# Changing a minibinder for a Bacteroidales mobilization protein

An arginine stood near one end of the binding site on this Bacteroidales mobilization protein, offering a charge and hydrogen bonds beside a helical stripe of leucine, isoleucine and methionine. A 94-residue minibinder faced the site with its second and fourth helices.

Target sequence: MQDKNRGGRPTKKLSEKRRYSVLLKLNTMEYFTLKSKASEAGVNKNEYLRSLISEGQVKARFTVEQMKKIRLLSGMANNINQIAHRLNTFGVSTVPTELRMLKLLVDEQLKNLKR

Starting binder: SEFLLEIKLARPRDNADDLEDVDSPEELVEEIIEIAEDAVALLEGKYRKKGRKILDKAVKKLAKLKTKKEIKKYAKKVAKKFMKLLRKSFKASQ

Predicted complex (target, then binder):
């Protein structure tokens, strides 16, 4: 009689190797909840978290449309900063009030979207 | 912020030394138009149509201006128009 038990594969494709680390800081309640749930499942905390990645869902923080708006607003803020720099390169002058006000509106909308 | 720094570093720029620390009217016009295009893309409904008209007029006007002083003065007017329009569009979309 021979045993036919086979272990896992000895070699994985590069895409299947676990090569990345993430630091996760938890408060006391979160830590002990994770510890309790992993223990109940009979797995370590890392395995519990990995199963949630494959089987769990999280509500997306931003829609595709919101991400597009964030990128447009961020680009505008950067371009206003570049224009302000160009206007001040050879002289002692302040950023024009109208550009500063537009920058403030853009920054306000970015803050609102990310909250 | 670091996000803005990453965008600057990721710009498709090579060794364009002529553009570094050079304040040219053509570059200023291009950046003003780019801001205005982004503003139009953020506008919705009737406000986008109004923004498109402002942009089209601004492109024609900017092409005629020869000095950075003229361009700066006109850019202030364009910024004011888009700021007003963006406020209305953002309020309407709430």
């Amino acid at each position: 009689m021979q045993d036919k038990n086979r272990g896992g594969r000895p070699t994985k494709k590069l895409s299947e190797k676990r090569r990345y680390s993430v630091l996760l800081k938890l408060n006391t309640m979160e830590y002990f909840t994770l510890k309790s749930k992993a223990s109940e499942a009979g797995v370590n905390k890392n395995e519990y978290l990995r199963s949630l990645i494959s089987e769990g869902q999280v509500k997306a923080r931003f829609t595709v449309e919101q991400m597009k708006k964030i990128r447009l607003l961020s680009g505008m803020a950067n371009n206003i900063n570049q224009i302000a720099h160009r206007l001040n390169t050879f002289g002692v002058s302040t950023v024009p009030t109208e550009l500063r006000m537009l920058k403030l509106l853009v920054d306000e909308q970015l803050k609102n979207l990310k909250r | 912020s670091e996000f803005l720094l990453e965008i600057k570093l990721a710009r498709p720029r090579d060794n364009a030394d002529d553009l570094e620390d050079v304040d040219s009217p053509e570059e200023l016009v291009e950046e003003i138009i780019e801001i205005a295009e982004d503003a139009v893309a953020l506008l919705e409904g009737k406000y986008r149509k109004k923004g498109r008209k402002i942009l089209d007029k601004a492109v024609k006007k900017l092409a005629k201006l020869k000095t950075k002083k003229e361009i700066k003065k006109y850019a202030k007017k364009v910024a004011k128009k888009f700021m007003k329009l963006l406020r209305k569009s953002f309020k309407a979309s709430q």

All structures and binding outcomes here came from computation, and none was measured. Each variant was built on and compared with the incumbent, the best design so far.

## Asp38Trp and Met83Leu

Binder Asp38, in helix 2, lay against target Leu72 and Met76, while Met83, in helix 4, touched target Met101. Changing both was predicted to impair binding, and the starting design stayed. The variant could not be placed reliably on the target. Tryptophan may have been too bulky, but neither change was tested alone.

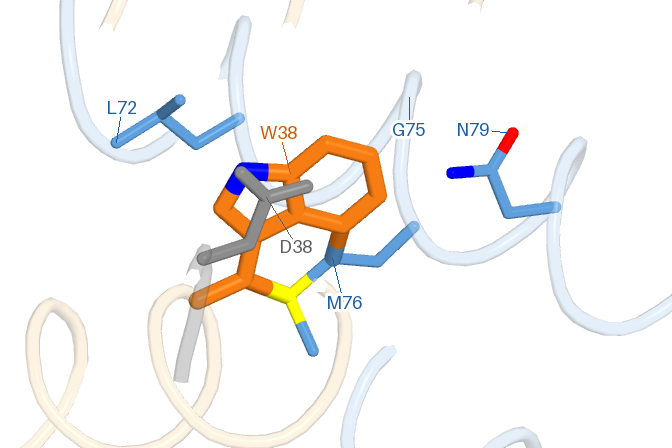
Asp38Trp near target Leu72, Met76 and Asn79, with the old side chain gray, the new one orange and target residues blue. Only one of the repeated predictions is pictured each time, with dashes for its possible hydrogen bonds; some don't hold up in repeat predictions, and the text doesn't count them.

## Leu42Phe and Phe90His

In helix 2, binder Leu42 nestled among target Lys69, Leu72 and Leu73; the binder's Phe90, in helix 4, met target Leu105 and Gln109. This variant was a poorer predicted binder and was dropped. Its position was uncertain, leaving crowding by phenylalanine and the greater polarity of histidine as possible causes.

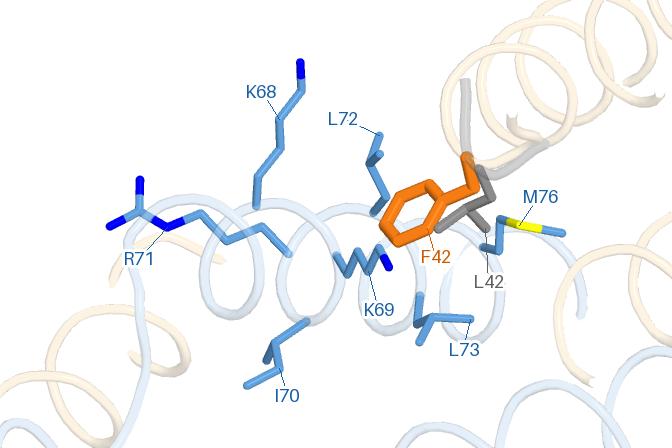
Leu42Phe overlaid on the incumbent's pose, near target Lys69, Leu72, Leu73 and Met76.

## Ala41Glu

Binder Ala41, in helix 2, rested on target Leu72. Glutamate here was expected to help, and the variant became the incumbent. Glu41 touched the same leucine, so the contacts did not explain the gain, although nearby target lysines may have favored a negative charge.

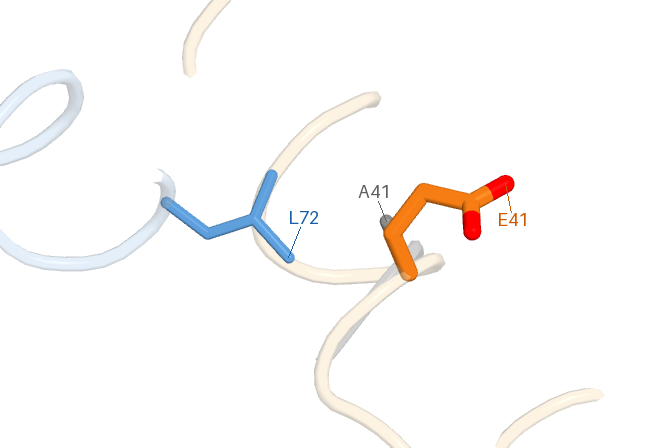
Ala41Glu beside target Leu72.

## Ile35Asn and Leu42Val

Binder Ile35, in helix 2, covered target Asn79, Ile80 and Ile83, and Leu42 lay against target Lys69, Leu72 and Leu73. Predicted binding was greatly reduced, and neither change was kept. No dependable arrangement emerged. A polar asparagine and a shorter valine could each have removed hydrophobic contact.

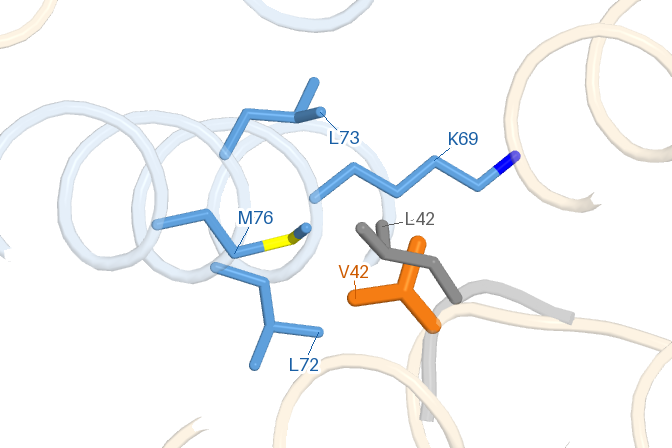
Leu42Val overlaid on the incumbent's pose, with target Lys69, Leu72, Leu73 and Met76.

## Val22Asp and Leu86Met

Binder Val22, in helix 1, only grazed target Arg86, while Leu86, in helix 4, brushed target Met76, Leu102 and Leu105. Predicted binding was essentially unchanged, so the incumbent stayed. The new Asp22 skimmed target His85, Arg86 and Thr89, and Met86 settled against target Met76 and Leu105. That closer packing brought no net benefit in this pair.

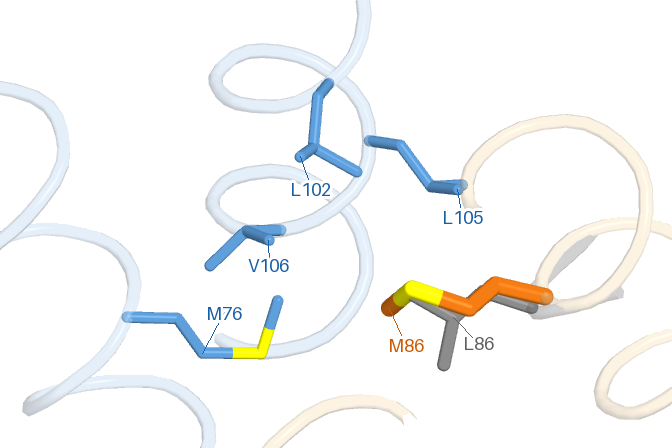
Leu86Met among target Met76, Leu102, Leu105 and Val106.

## Leu42Tyr

Binder Leu42, seated against target Lys69, Leu72 and Leu73, was changed on its own. The tyrosine variant was predicted to bind far worse and was discarded. It gave no trustworthy model of the complex. A rigid ring with a polar hydroxyl probably fitted poorly in a spot that suited leucine.

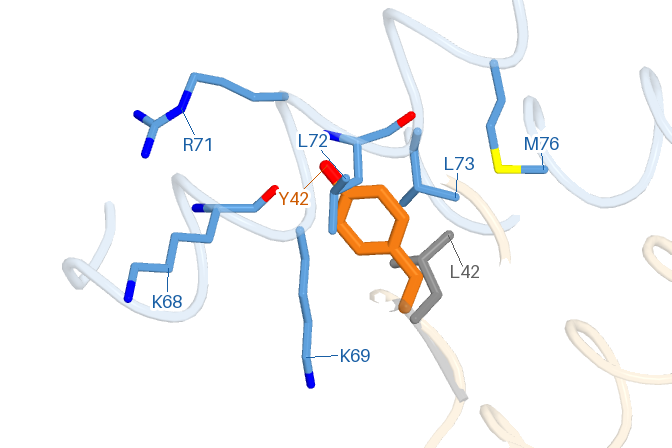
Leu42Tyr overlaid on the incumbent's pose, near target Lys69, Leu72, Leu73 and Met76.

## Glu27Asp

Binder Glu27, in helix 2, leaned on target Arg86 and formed a salt bridge with it. Shortening it left predicted binding about the same, and glutamate was retained. Asp27 lost the packing but kept the bridge, suggesting that either length could deliver the charge.

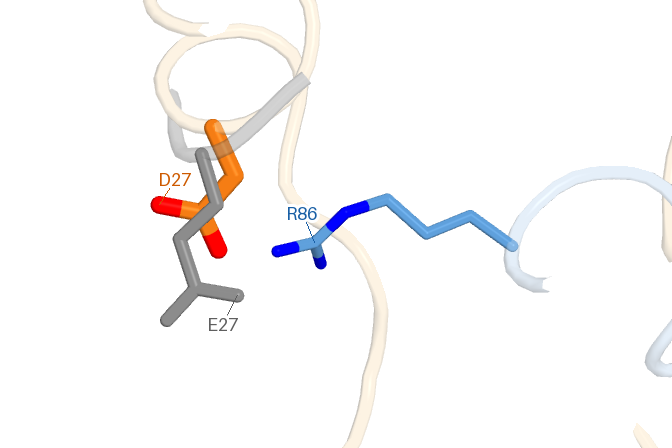
Glu27Asp beside target Arg86.

## Glu31Gln and Lys68Ala

Binder Glu31, in helix 2, touched target Ile83 and paired its charge with target Arg86; the binder's Lys68, in helix 4, had no consistent partner on the target. Together the changes were predicted to improve binding, and both were carried forward.

Gln31 stayed on Ile83 and hydrogen-bonded to target Gln82 and Arg86, while Ala68 met the target's Phe90. Binder Asp23 also picked up contact with that ring, and binder Lys72 reached target Val92 and hydrogen-bonded to the backbone of target Thr94. An amide can both donate and accept hydrogen bonds, and trimming a lysine may have allowed a closer approach, but the credit could not be divided.

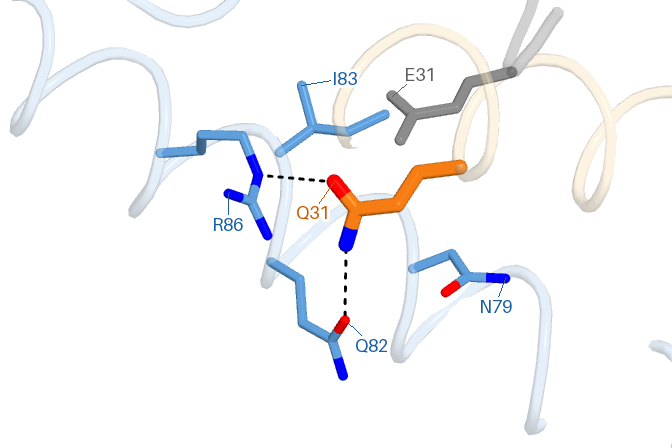
Glu31Gln with target Asn79, Gln82, Ile83 and Arg86.

## Phe3Leu

Binder Phe3 sat in a loop without lasting contact with the target. With leucine there, predicted binding was effectively unchanged, and the incumbent held. Leu3 also stayed clear of the interface, which probably explained the indifference.

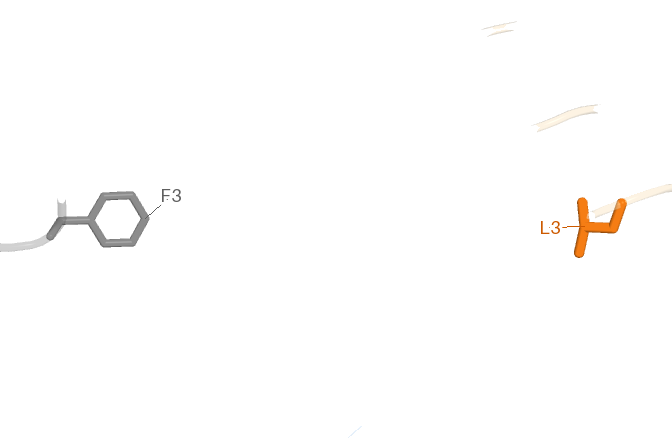
Phe3Leu with the old binder overlaid on the new pose and no target residue near enough to draw.

## Leu42Phe and Met83Ile

Binder Leu42 touched target Lys69, Leu72 and Leu73, and Met83 now lay across target Met101 and Leu102. The pair of changes was expected to hurt and was not adopted.

Phe42 lost Leu72, Ile83 traded Met101 for target Glu98, and the binder shifted. Its Ala39 reached target Met76 and its Lys80 formed a salt bridge with Glu98, but contacts with target Phe90 and Val92 were lost. Altered side-chain shapes may have tilted the binder away from that end of the site.

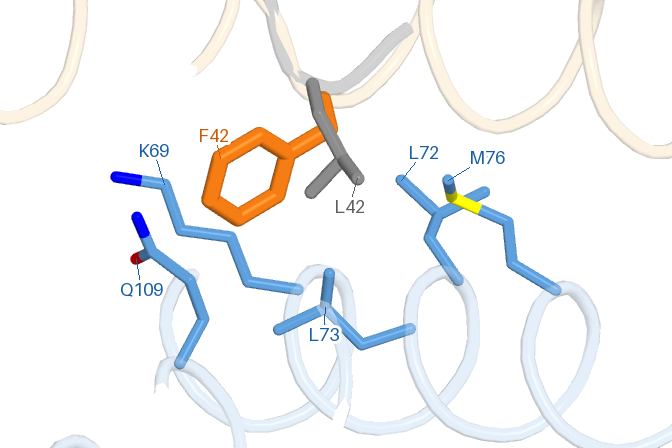
Leu42Phe with target Lys69, Leu72, Leu73, Met76 and Gln109.

## Arg87Trp

Binder Arg87, in helix 4, lay along target Leu105. Tryptophan made a poorer predicted binder, so arginine stayed. Trp87 still touched Leu105, but binder Lys72 lost its hydrogen bond to the backbone of target Thr94. The stiff ring may have nudged the helix without adding useful contact.

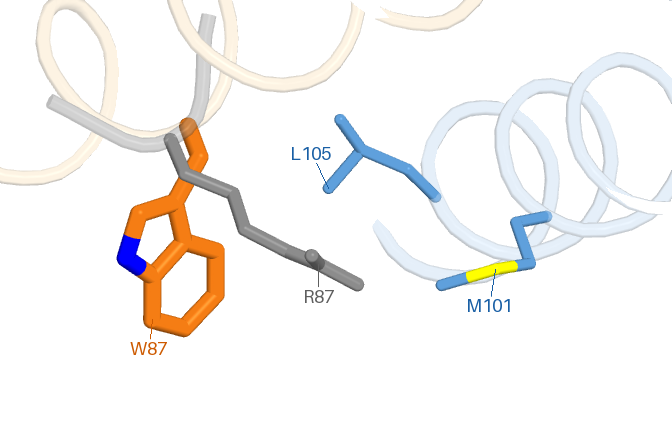
Arg87Trp beside target Met101 and Leu105.

## Gln31Asn

Binder Gln31 hydrogen-bonded to target Gln82 and Arg86 and rested on target Ile83. The asparagine variant was predicted to bind better and became the incumbent.

Asn31 kept those interactions and added both packing and a hydrogen bond with target Asn79. Binder Leu28 gained target Leu87 and Phe90, and binder Ala39 gained target Met76. The same amide on a side chain one carbon shorter probably let helix 2 sit more snugly.

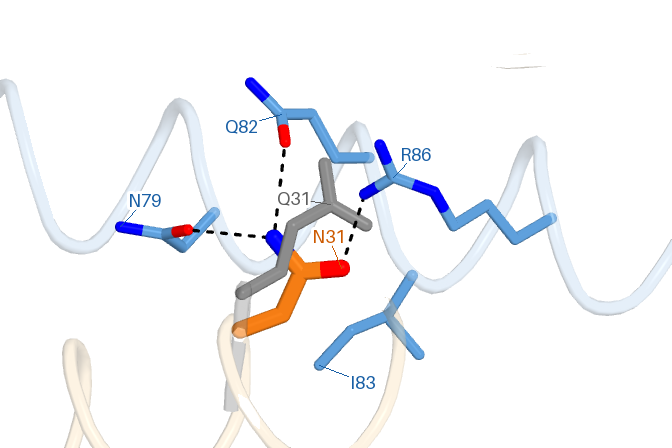
Gln31Asn with target Asn79, Gln82, Ile83 and Arg86.

## Leu28Phe

Binder Leu28, in helix 2, was surrounded by target Ile83, Arg86, Leu87 and Phe90. Phenylalanine was predicted to impair binding severely, and leucine was kept. Phe28 touched only Ile83, and the binder moved, costing its Asp23 a salt bridge to target Arg86 and its Asn31 the contact with target Asn79. The ring seemed too large for the hollow.

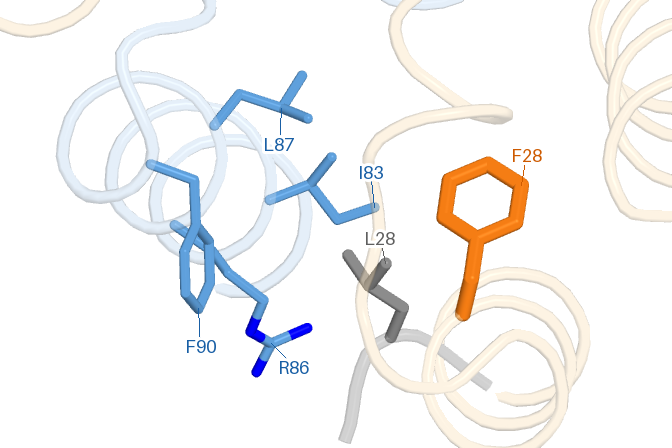
Leu28Phe among target Ile83, Arg86, Leu87 and Phe90.

## Glu6Arg and Ala79Lys

Binder Glu6, in a loop, made no regular contact, whereas Ala79, in helix 4, sat against target Glu98 and Leu99. This variant was a far poorer predicted binder and was set aside. Its placement was unreliable. Lysine may have lacked room despite the opposite charge on Glu98, though an effect of Arg6 could not be excluded.

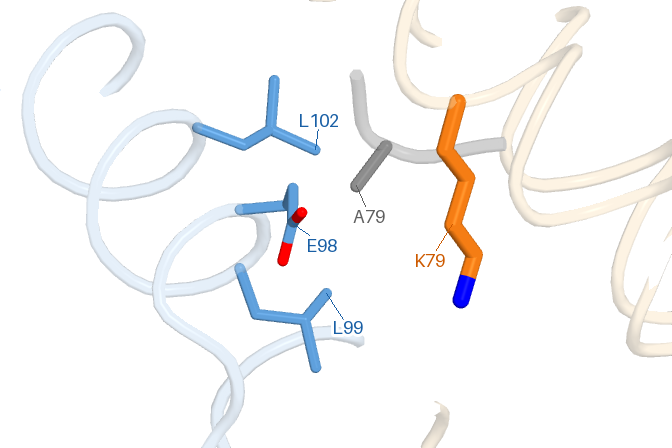
Ala79Lys near target Glu98, Leu99 and Leu102.

## Ala10Ser and Ala79Val

Binder Ala10 occupied a loop off the interface, while Ala79 faced target Glu98 and Leu99. Predicted binding was sharply reduced, and the incumbent remained. Ser10 found no partner. Val79 added target Leu102, yet binder Asp23 lost its bridge to target Arg86, and binder Leu28 parted from target Arg86 and Phe90. The branched valine may have acted as a wedge, although it was not tested alone.

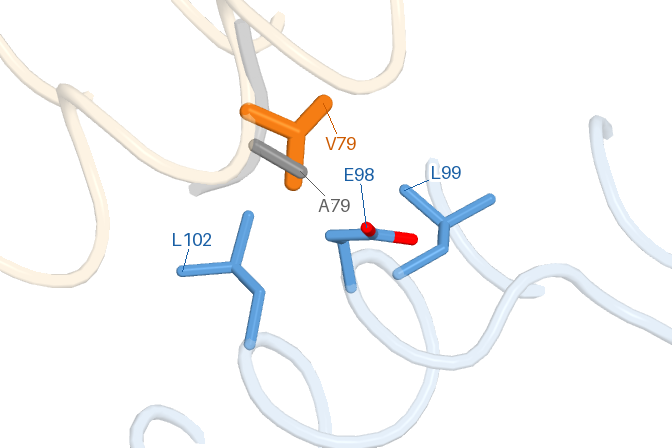
Ala79Val near target Glu98, Leu99 and Leu102.

## Glu44Asp

Binder Glu44, in a loop, formed a salt bridge with target Lys69 but also lay near the like charge of target Glu65. Aspartate left predicted binding much the same and was not kept. The binder shifted, and Asp44 made no persistent contact. Losing an attraction and a repulsion together may have evened out.

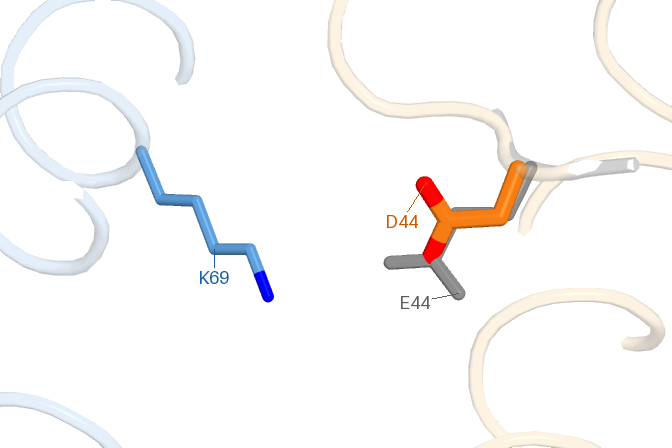
Glu44Asp beside target Lys69.

## The resulting design

The best design was the Gln31Asn variant, which differed from the start by Glu31Asn, Ala41Glu and Lys68Ala. It was predicted to bind far better than the starting binder. In its confidently modelled interface, binder Glu41 also formed a salt bridge with target Lys68.

Final binder: SEFLLEIKLARPRDNADDLEDVDSPEELVENIIEIAEDAVELLEGKYRKKGRKILDKAVKKLAKLKTAKEIKKYAKKVAKKFMKLLRKSFKASQ

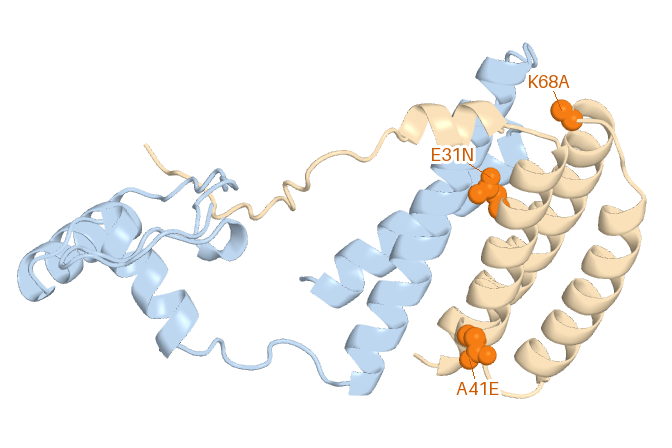
The whole final complex, with the target pale blue, the binder pale orange and side chains that differ from the start as orange spheres.

## What this target wanted from a binder

The predictions favored aliphatic side chains along binder helix 2: Leu28 against target Ile83 and Leu87, Ile35 against target Ile80, and Leu42 against target Leu72 and Leu73. Position 31 did best with a short amide, hydrogen-bonded to target Asn79, Gln82 and Arg86. Acids flanked this core, with binder Asp23 and Glu27 at target Arg86 and binder Glu41 at target Lys68.

On helix 4, the favored design had small alanines at 68 and 79 and long, flexible side chains at Lys72, Met83 and Arg87, with its Phe90 on target Leu105. Much of that evidence came from paired changes or contacts alone.

The predictions argued against aromatic rings at binder positions 28, 42 and 87 and, less directly, against extra bulk at 38 or 79 and a polar residue at 35. They also disfavored changes that added a local contact while loosening the hold around target Arg86 and Phe90.